Binding problems on the target Cas2

A phenylalanine between a glycine and an alanine, in a loop of the target, is the most distinctive feature of this site. The target is the CRISPR-associated endoribonuclease Cas2 from Microvenator marinus, and the binder is a nanobody. All the structures and binding effects described here are computed predictions; none has been measured.

Target sequence: MMRIGINRIIITYDICDDSRRTDIFECLKGFGEHIQYSVFCVELNEISMTRLQAKLAELIQHDEDQVLFFDLGPVQGRGSNAVTAIGKPFKAGTRRAFVL
Starting nanobody: QVQLQESGGGLVQAGGSLRLSCAASGSTRRINYMGWYRQAPGKEREQVAGINFLDETYYADSVKGRFTISRDNDTVYLQMNSLKPEDTAVYYCAASRAGWAEYASDMNYWGQGTQVTVSS

Here is the predicted structure of the unmutated complex.
């Protein structure tokens, strides 16, 4: 299956409450690659990305918390080369095949 | 706490169909992934299908094209068509707080299991 319409996105979060932070982490766990403390890399189409943003918006306290989305572009394009690492290499996670 | 209640198992002839249901109850707000596992005698438990809160799905190669997972709120369904004797197993509903759960160890809650028997 071609990965048309899939973008690589870096998600960072700064959550003031431990319970809410755990909820964000678990929502993203396995779904994206946990690359640093409070930093995930996900690969999603536009519809899934919109749904993820809605889910995360439900989990946070809007006046205390922040979640940032850095859209690096298509995984078979600009997004494939957008990250340079020093030290431990950057690893984009993979999931078993799925059907929308 | 979360409880998972399976239903729909039974005996069916090869080529037939069954629909499994799994209703989640209790503190289900944090469930982000639900799936179906199966275990035949002498075999390791394997995930046959899964679905997350984004409706992204997983299917094992052995069931692709024959099984369809779907969800409605806190209930997940497995439509099993073109059943083969090799599909005979105990089927377990499982749920995870993770957004995607590839392994049995990622699952936080398990159902009791329902027997599916496909006669030749």
């Amino acid at each position: 299956m071609m990965r048309i319409g899939i973008n690589r996105i870096i998600i960072t979060y700064d959550i003031c409450d431990d319970s809410r932070r755990t909820d964000i982490f678990e929502c993203l766990k396995g779904f994206g690659e946990h690359i640093q403390y409070s930093v995930f890399c996900v690969e999603l189409n536009e519809i899934s990305m919109t749904r993820l943003q809605a889910k995360l918006a439900e989990l946070i306290q809007h006046d205390e918390d922040q979640v940032l989305f850095f859209d690096l572009g298509p995984v078979q394009g600009r997004g494939s080369n957008a990250v340079t690492a020093i030290g431990k290499p950057f690893k984009a996670g993979t999931r078993r095949a799925f059907v929308l | 706490q979360v409880q998972l209640q399976e239903s729909g198992g039974g005996l069916v002839q090869a080529g037939g169909s069954l629909r499994l249901s799994c209703a989640a109850s209790g503190s289900t707000r944090r469930i982000n992934y639900m799936g179906w596992y199966r275990q035949a005698p002498g075999k390791e438990r394997e995930q046959v299908a899964g679905i997350n809160f984004l409706d992204e799905t997983y299917y094992a190669d052995s069931v692709k094209g024959r099984f369809t997972i779907s969800r409605d709120n806190d209930t997940v369904y497995l439509q099993m068509n073109s059943l083969k004797p090799e599909d005979t197993a105990v089927y377990y509903c499982a749920a995870s707080r993770a957004g995607w759960a590839e392994y049995a160890s990622d699952m936080n809650y398990w159902g009791q299991g329902t027997q599916v028997t496909v006669s030749s």

Residues are numbered sequentially along each chain. The phenylalanine is target Phe31. Around it lie greasy residues (Cys27, Leu44, Leu52, Phe98), acids (Asp23, Glu26) and bases (Lys29, Arg51, Arg95, Arg96). In the starting model, binder Leu54 and Trp100 both touch Phe31. Each variant is judged against the reference, the best design so far, and replaces it only by ranking better.

1. Problem: Binder Trp100 sits in CDR3. What does W100H do?
Solution: The variant ranks far worse, so the reference stays. Trp100 shares a backbone hydrogen bond with target Lys29 and packs against Gly30, Phe31, Arg95 and Phe98. His100 keeps only Gly30 and Arg95. Probably the smaller, more polar ring is a poor partner for two phenylalanines.

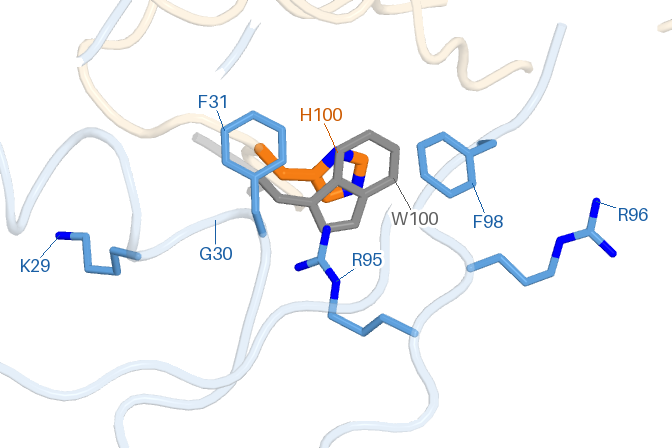
Close-up of W100H, with the old side chain gray, the new one orange and target residues, including Phe31 and Phe98, blue. These views use one predicted model apiece and draw its polar contacts as dashes; the discussion ignores those that don't recur across predictions.

2. Problem: Asn52 is a CDR2 residue. Can it become tyrosine, N52Y?
Solution: Predicted binding is far weaker, and the reference is kept. Asn52 makes only slight contact with target Phe31 and Arg95, and Tyr52 has no dependable placement in the model. The added bulk may not fit here, but the contacts cannot confirm it.

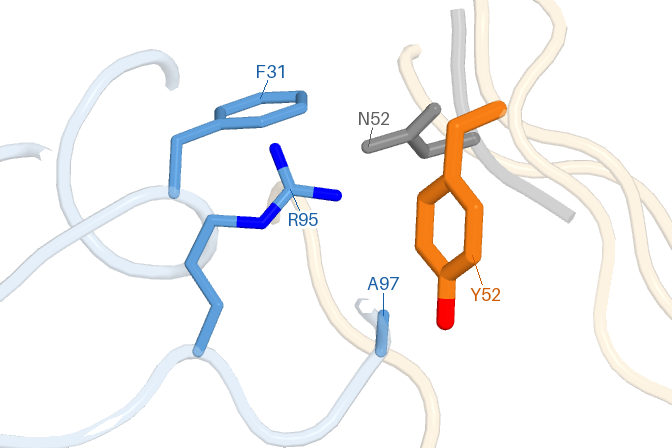
Close-up of N52Y with target residues Phe31, Arg95 and Ala97.

3. Problem: Three changes arrive together: L54K and Y59W in CDR2, and E102R in CDR3. How does the variant fare?
Solution: It is far inferior by the score, and the reference stands. Leu54 packs on target Phe31, Arg51 and Leu52, Tyr59 packs on Val99, and Glu102 contacts Arg95 and Arg96. None of the replacements is placed with confidence. A charged lysine is likely to suit Leu54's greasy surroundings badly, though the trio cannot show which change matters most.

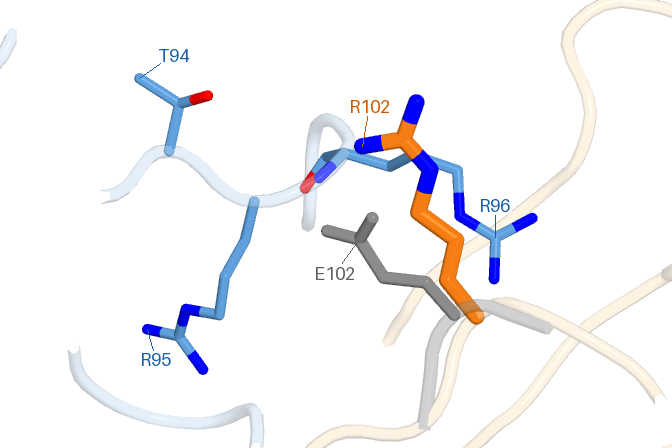
Close-up of E102R, laid onto the earlier design's pose, with target residues Thr94, Arg95 and Arg96.

4. Problem: Glu56, in CDR2, is an acid near target Arg95. What follows from E56W?
Solution: This variant ranks better and becomes the new reference. Glu56 has a salt bridge with Arg95 and packs on Phe98 and Leu100. Trp56 gives up the salt bridge, keeps Phe98, adds Phe31 and Leu44, and hydrogen-bonds to Ser48. A large aromatic side chain plausibly suits this greasy patch better than a charged one.

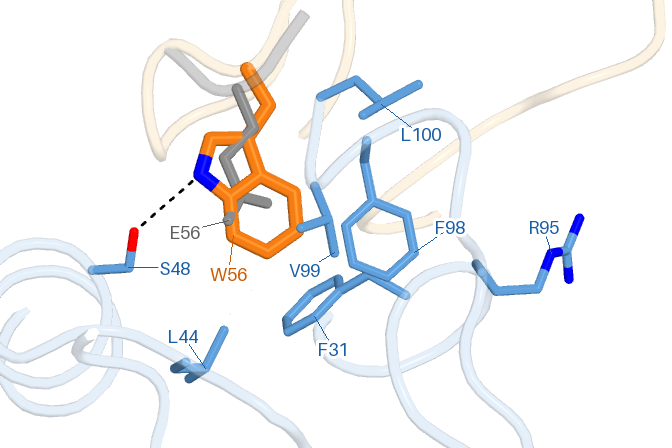
Close-up of E56W with target residues including Phe31, Leu44, Ser48, Arg95 and Phe98.

5. Problem: Position 100 is tested again, now with W100Y. Is tyrosine an adequate stand-in?
Solution: Predicted binding is weaker, so Trp100 remains. Tyr100 retains the backbone hydrogen bond with target Lys29 and the packing on Gly30 and Phe98. It loses Phe31 and touches Arg96 instead. The smaller ring presumably covers less of the greasy surface.

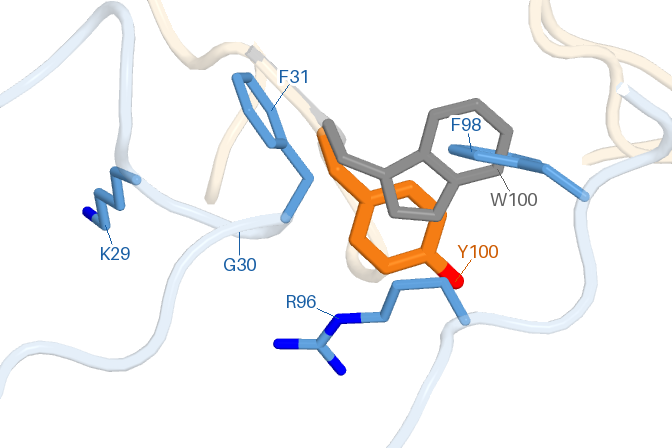
Close-up of W100Y with target residues Lys29, Gly30, Phe31, Arg96 and Phe98.

6. Problem: Gly99, in CDR3, has no side chain. What happens with G99R?
Solution: The variant ranks far worse and is not carried forward. Gly99 forms backbone hydrogen bonds with target Glu26, Cys27 and Lys29, whereas Arg99 has no reliable position in the model. A long side chain probably has little room where the two backbones lie so close.

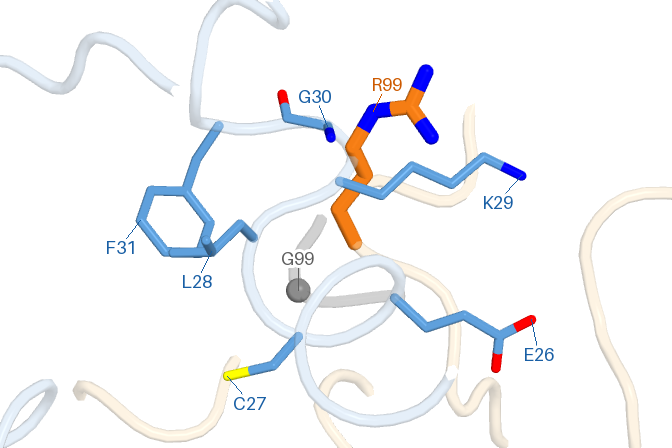
Close-up of G99R, laid onto the earlier design's pose, with target residues including Glu26, Cys27 and Lys29.

7. Problem: R29F and R30K alter CDR1 while R97E alters CDR3. What is their joint effect?
Solution: Together they rank worse, and the reference is unchanged. Phe29 keeps its backbone hydrogen bond to target Lys55 and adds packing on Leu59; Lys30 keeps the salt bridge with Asp23. Arg97, however, has a salt bridge with Glu26, and Glu97 only grazes Glu26 and Cys27. Placing acid beside acid is a likely handicap, but the changes are not separated.

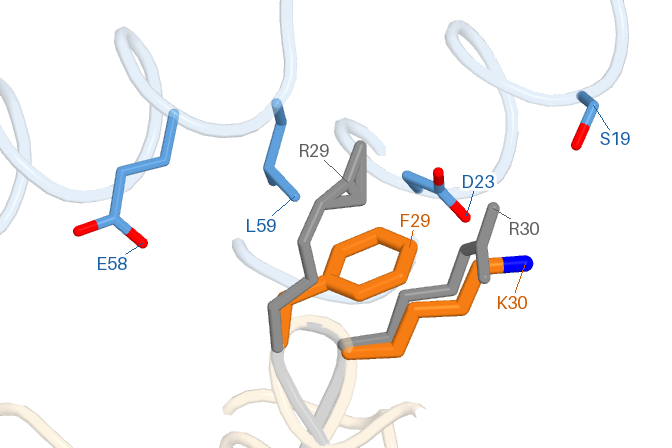
Close-up of R29F and R30K with target residues Ser19, Asp23, Glu58 and Leu59.

8. Problem: What if Arg97 instead becomes a small polar residue, R97S?
Solution: The variant ranks level with the reference, which is retained. Arg97's salt bridge with target Glu26 gives way to a hydrogen bond from Ser97, which still packs on Glu26. Binder Asn32 loses its packing on Cys27. Perhaps a neutral polar partner is enough for this acid here.

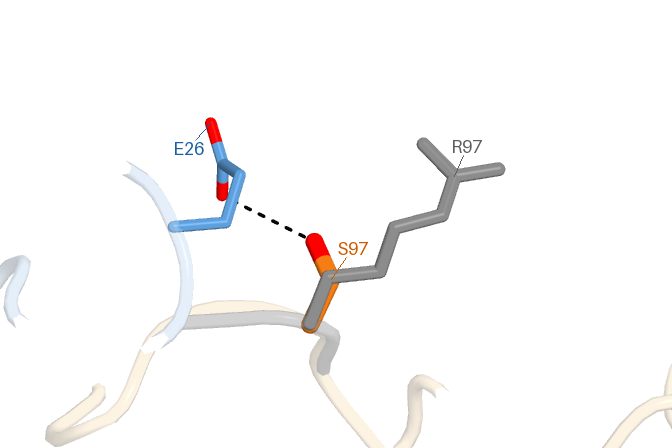
Close-up of R97S with target residue Glu26.

9. Problem: Ala98 is a small CDR3 residue beside target Lys29. What does A98Y change?
Solution: Predicted binding is stronger, and this variant is the new reference. Ala98 packs on Lys29 alone; Tyr98 packs on both Lys29 and Glu26. Elsewhere, the Arg29 side chain gains a hydrogen bond to the backbone of Glu58. The benefit plausibly comes from the larger contact surface of tyrosine.

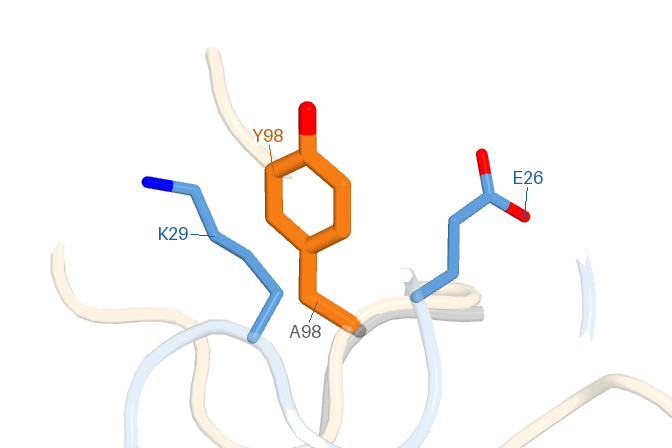
Close-up of A98Y with target residues Glu26 and Lys29.

10. Problem: D55Y and Y58S in CDR2 are combined with E102R in CDR3. Does the set help?
Solution: It makes no real difference to the ranking, and the reference stays. Asp55 has a salt bridge with target Arg51, while Tyr55 packs on that arginine. Position 58 has no steady target contact before or after, and Glu102's faint touch on Arg96 disappears. Tyrosine's packing may offset the lost charge pair, though three changes are mixed.

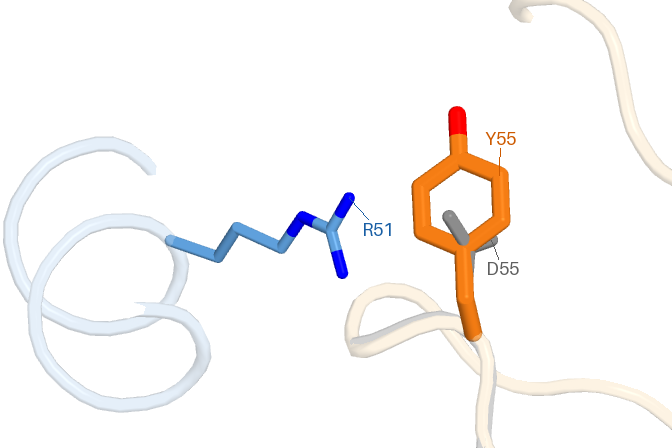
Close-up of D55Y with target residue Arg51.

11. Problem: Arg30, in CDR1, lies near two target acids. Can R30L be tolerated?
Solution: It ranks about equal to the reference, which is kept. Arg30 has salt bridges with Asp23 and Glu26; Leu30 only packs on Asp23. Arg29 also loses its hydrogen bond to the backbone of Glu58. Meanwhile, binder Arg97 gains a salt bridge with Asp23, which may compensate for the lost charge.

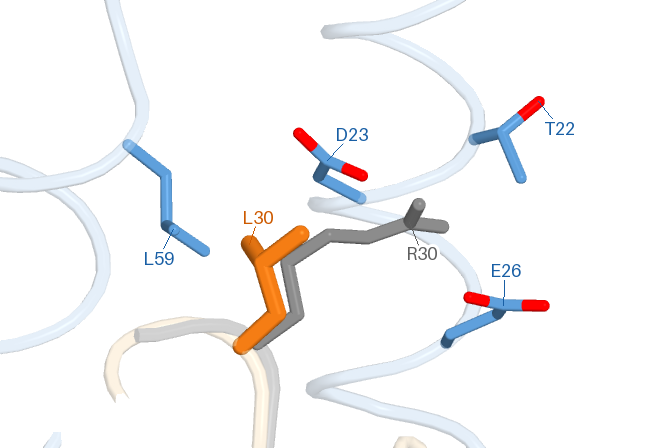
Close-up of R30L with target residues Thr22, Asp23, Glu26 and Leu59.

12. Problem: Trp56 is now tested against a polar side chain, W56Q. What is the result?
Solution: The variant is inferior by the score, and Trp56 stays. Trp56 packs on target Phe31, Leu44 and Phe98 and hydrogen-bonds to Ser48. Gln56 keeps only Phe98. Leu54 picks up Leu44, but Ile31 loses its backbone hydrogen bond to Lys55. Glutamine likely offers too little greasy surface.

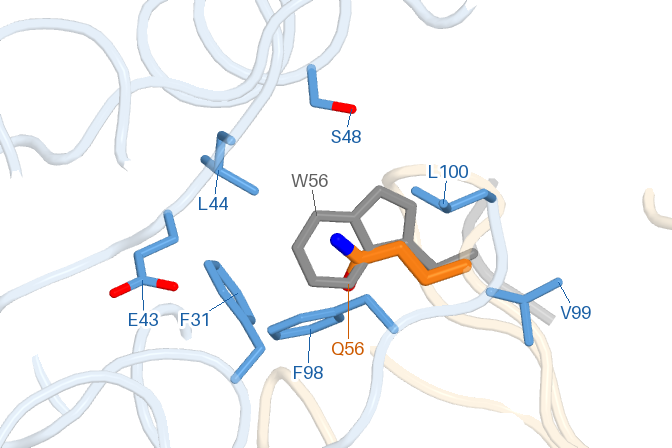
Close-up of W56Q with target residues including Phe31, Leu44, Ser48 and Phe98.

13. Problem: Phe53 sits in CDR2. Will another greasy residue do, as in F53I?
Solution: Ranking worse, the variant leaves the reference in place. Phe53 packs on target Cys27, Phe31, Leu52 and Lys55, but Ile53 reaches only Phe31 and Lys55. Backbone hydrogen bonds from Leu54 to Arg51 and between Gly99 and Cys27 also vanish. Isoleucine, smaller and not aromatic, probably fills this area less well.

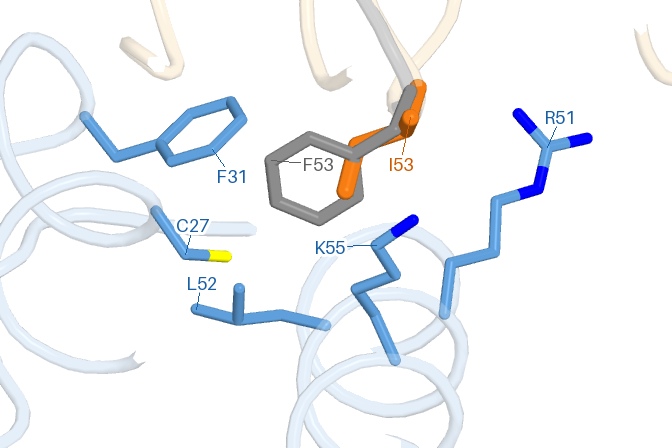
Close-up of F53I with target residues Cys27, Phe31, Arg51, Leu52 and Lys55.

14. Problem: F53I returns with R29H in CDR1 and T57I in CDR2. Does the company change the picture?
Solution: Predicted binding is again weaker, and the reference holds. Ile53 again lacks Cys27 and Leu52. His29 keeps the backbone hydrogen bond to Lys55 but not the side-chain one to Glu58's backbone, and Ile57 barely reaches Phe98. The smaller residue at 53 is a likely contributor, not a proven sole cause.

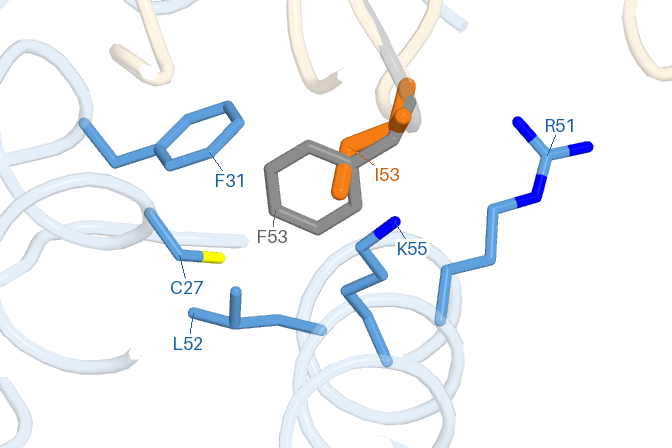
Close-up of F53I in this variant with target residues Cys27, Phe31, Arg51, Leu52 and Lys55.

15. Problem: R29L and R30L in CDR1 are joined by D55Y in CDR2. What does this trio do?
Solution: It ranks better and becomes the reference. Leu29 keeps its backbone hydrogen bond to target Lys55 and packs on Glu58 and Leu59. Leu30 packs on Asp23, Tyr55 packs on Arg51, and Arg97 gains a salt bridge with Asp23. Leucine's greasy match to Leu59 may help, but R29L is never tested alone, so the gain belongs to the set.

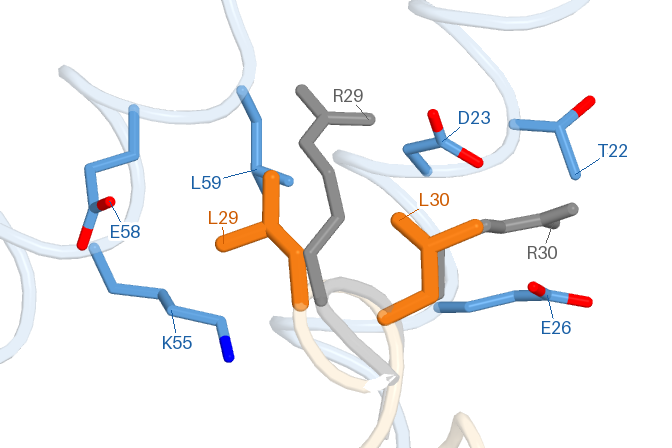
Close-up of R29L and R30L with target residues including Asp23, Lys55, Glu58 and Leu59.

16. Problem: Three conservative changes are made: I31V in CDR1, Y55F in CDR2 and R97K in CDR3. Are they harmless?
Solution: They are not: the variant ranks far worse, and the reference stays. Val31 loses the backbone hydrogen bond to target Lys55. Phe55 still packs on Arg51. Lys97 packs on Glu26 but lacks Arg97's salt bridges with Asp23 and Glu26. Weaker charge pairing may contribute, yet the contacts do not fully account for so large a drop.

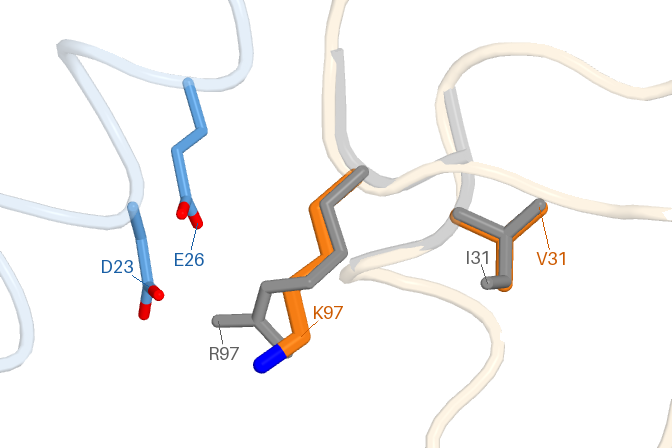
Close-up of R97K and I31V with target residues Asp23 and Glu26.

17. Problem: L54F in CDR2 meets Y98S and W100F in CDR3. How does the combination rank?
Solution: Predicted binding is far weaker, and the reference is retained. Phe54 keeps all of Leu54's contacts and adds target Leu44. Ser98 hardly meets Glu26 and Lys29, while Phe100 loses Phe31 and the backbone hydrogen bond with Lys29. Arg97 also loses Glu26. The reduced bulk at 98 and 100 is a plausible cause, but the two are not separated.

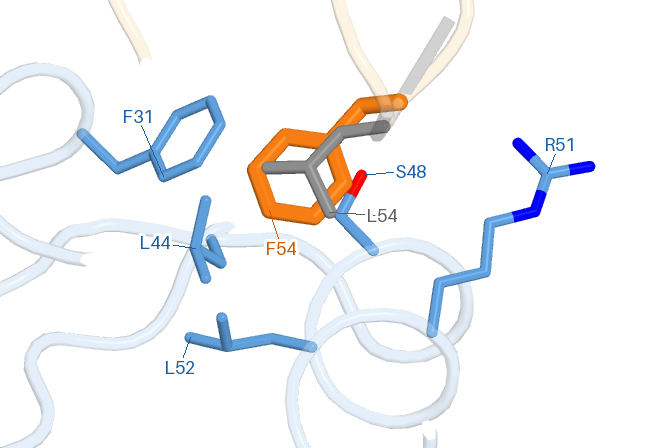
Close-up of L54F with target residues Phe31, Leu44, Ser48, Arg51 and Leu52.

The best design overall is therefore the variant with R29L, R30L and D55Y, built on E56W and A98Y. It ranks far better than the starting nanobody.

Final nanobody: QVQLQESGGGLVQAGGSLRLSCAASGSTLLINYMGWYRQAPGKEREQVAGINFLYWTYYADSVKGRFTISRDNDTVYLQMNSLKPEDTAVYYCAASRYGWAEYASDMNYWGQGTQVTVSS

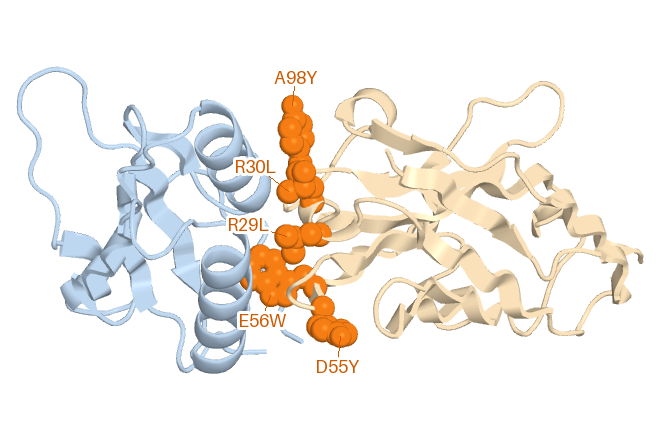
The whole final complex, with the target pale blue, the binder pale orange and the side chains that differ from the start shown as orange spheres.

What does this target want from a binder? The predictions favor large aromatic side chains around Phe31: tryptophan at 100 and 56, and phenylalanine at 53. Every smaller replacement tried at these positions ranks worse, alone or in company. Leu54 belongs to the same greasy patch; lysine there appears only in a failing set, and phenylalanine keeps the contacts but is never isolated.

Beside Lys29 and Glu26, tyrosine at 98 is favored over alanine, and glycine at 99 keeps the backbones close. Near the acids Asp23 and Glu26, a basic or neutral polar residue at 97 looks safer than an acid. Serine ranks level with arginine there while Arg30 is still present; lysine is seen only in a poor combination. Leucines at 29 and 30 and tyrosine at 55 are favored as a set, with their separate shares unresolved.

The predictions advise against bulk at 52 or 99, and against trading the aromatic residues at 56 and 100 for small or polar ones.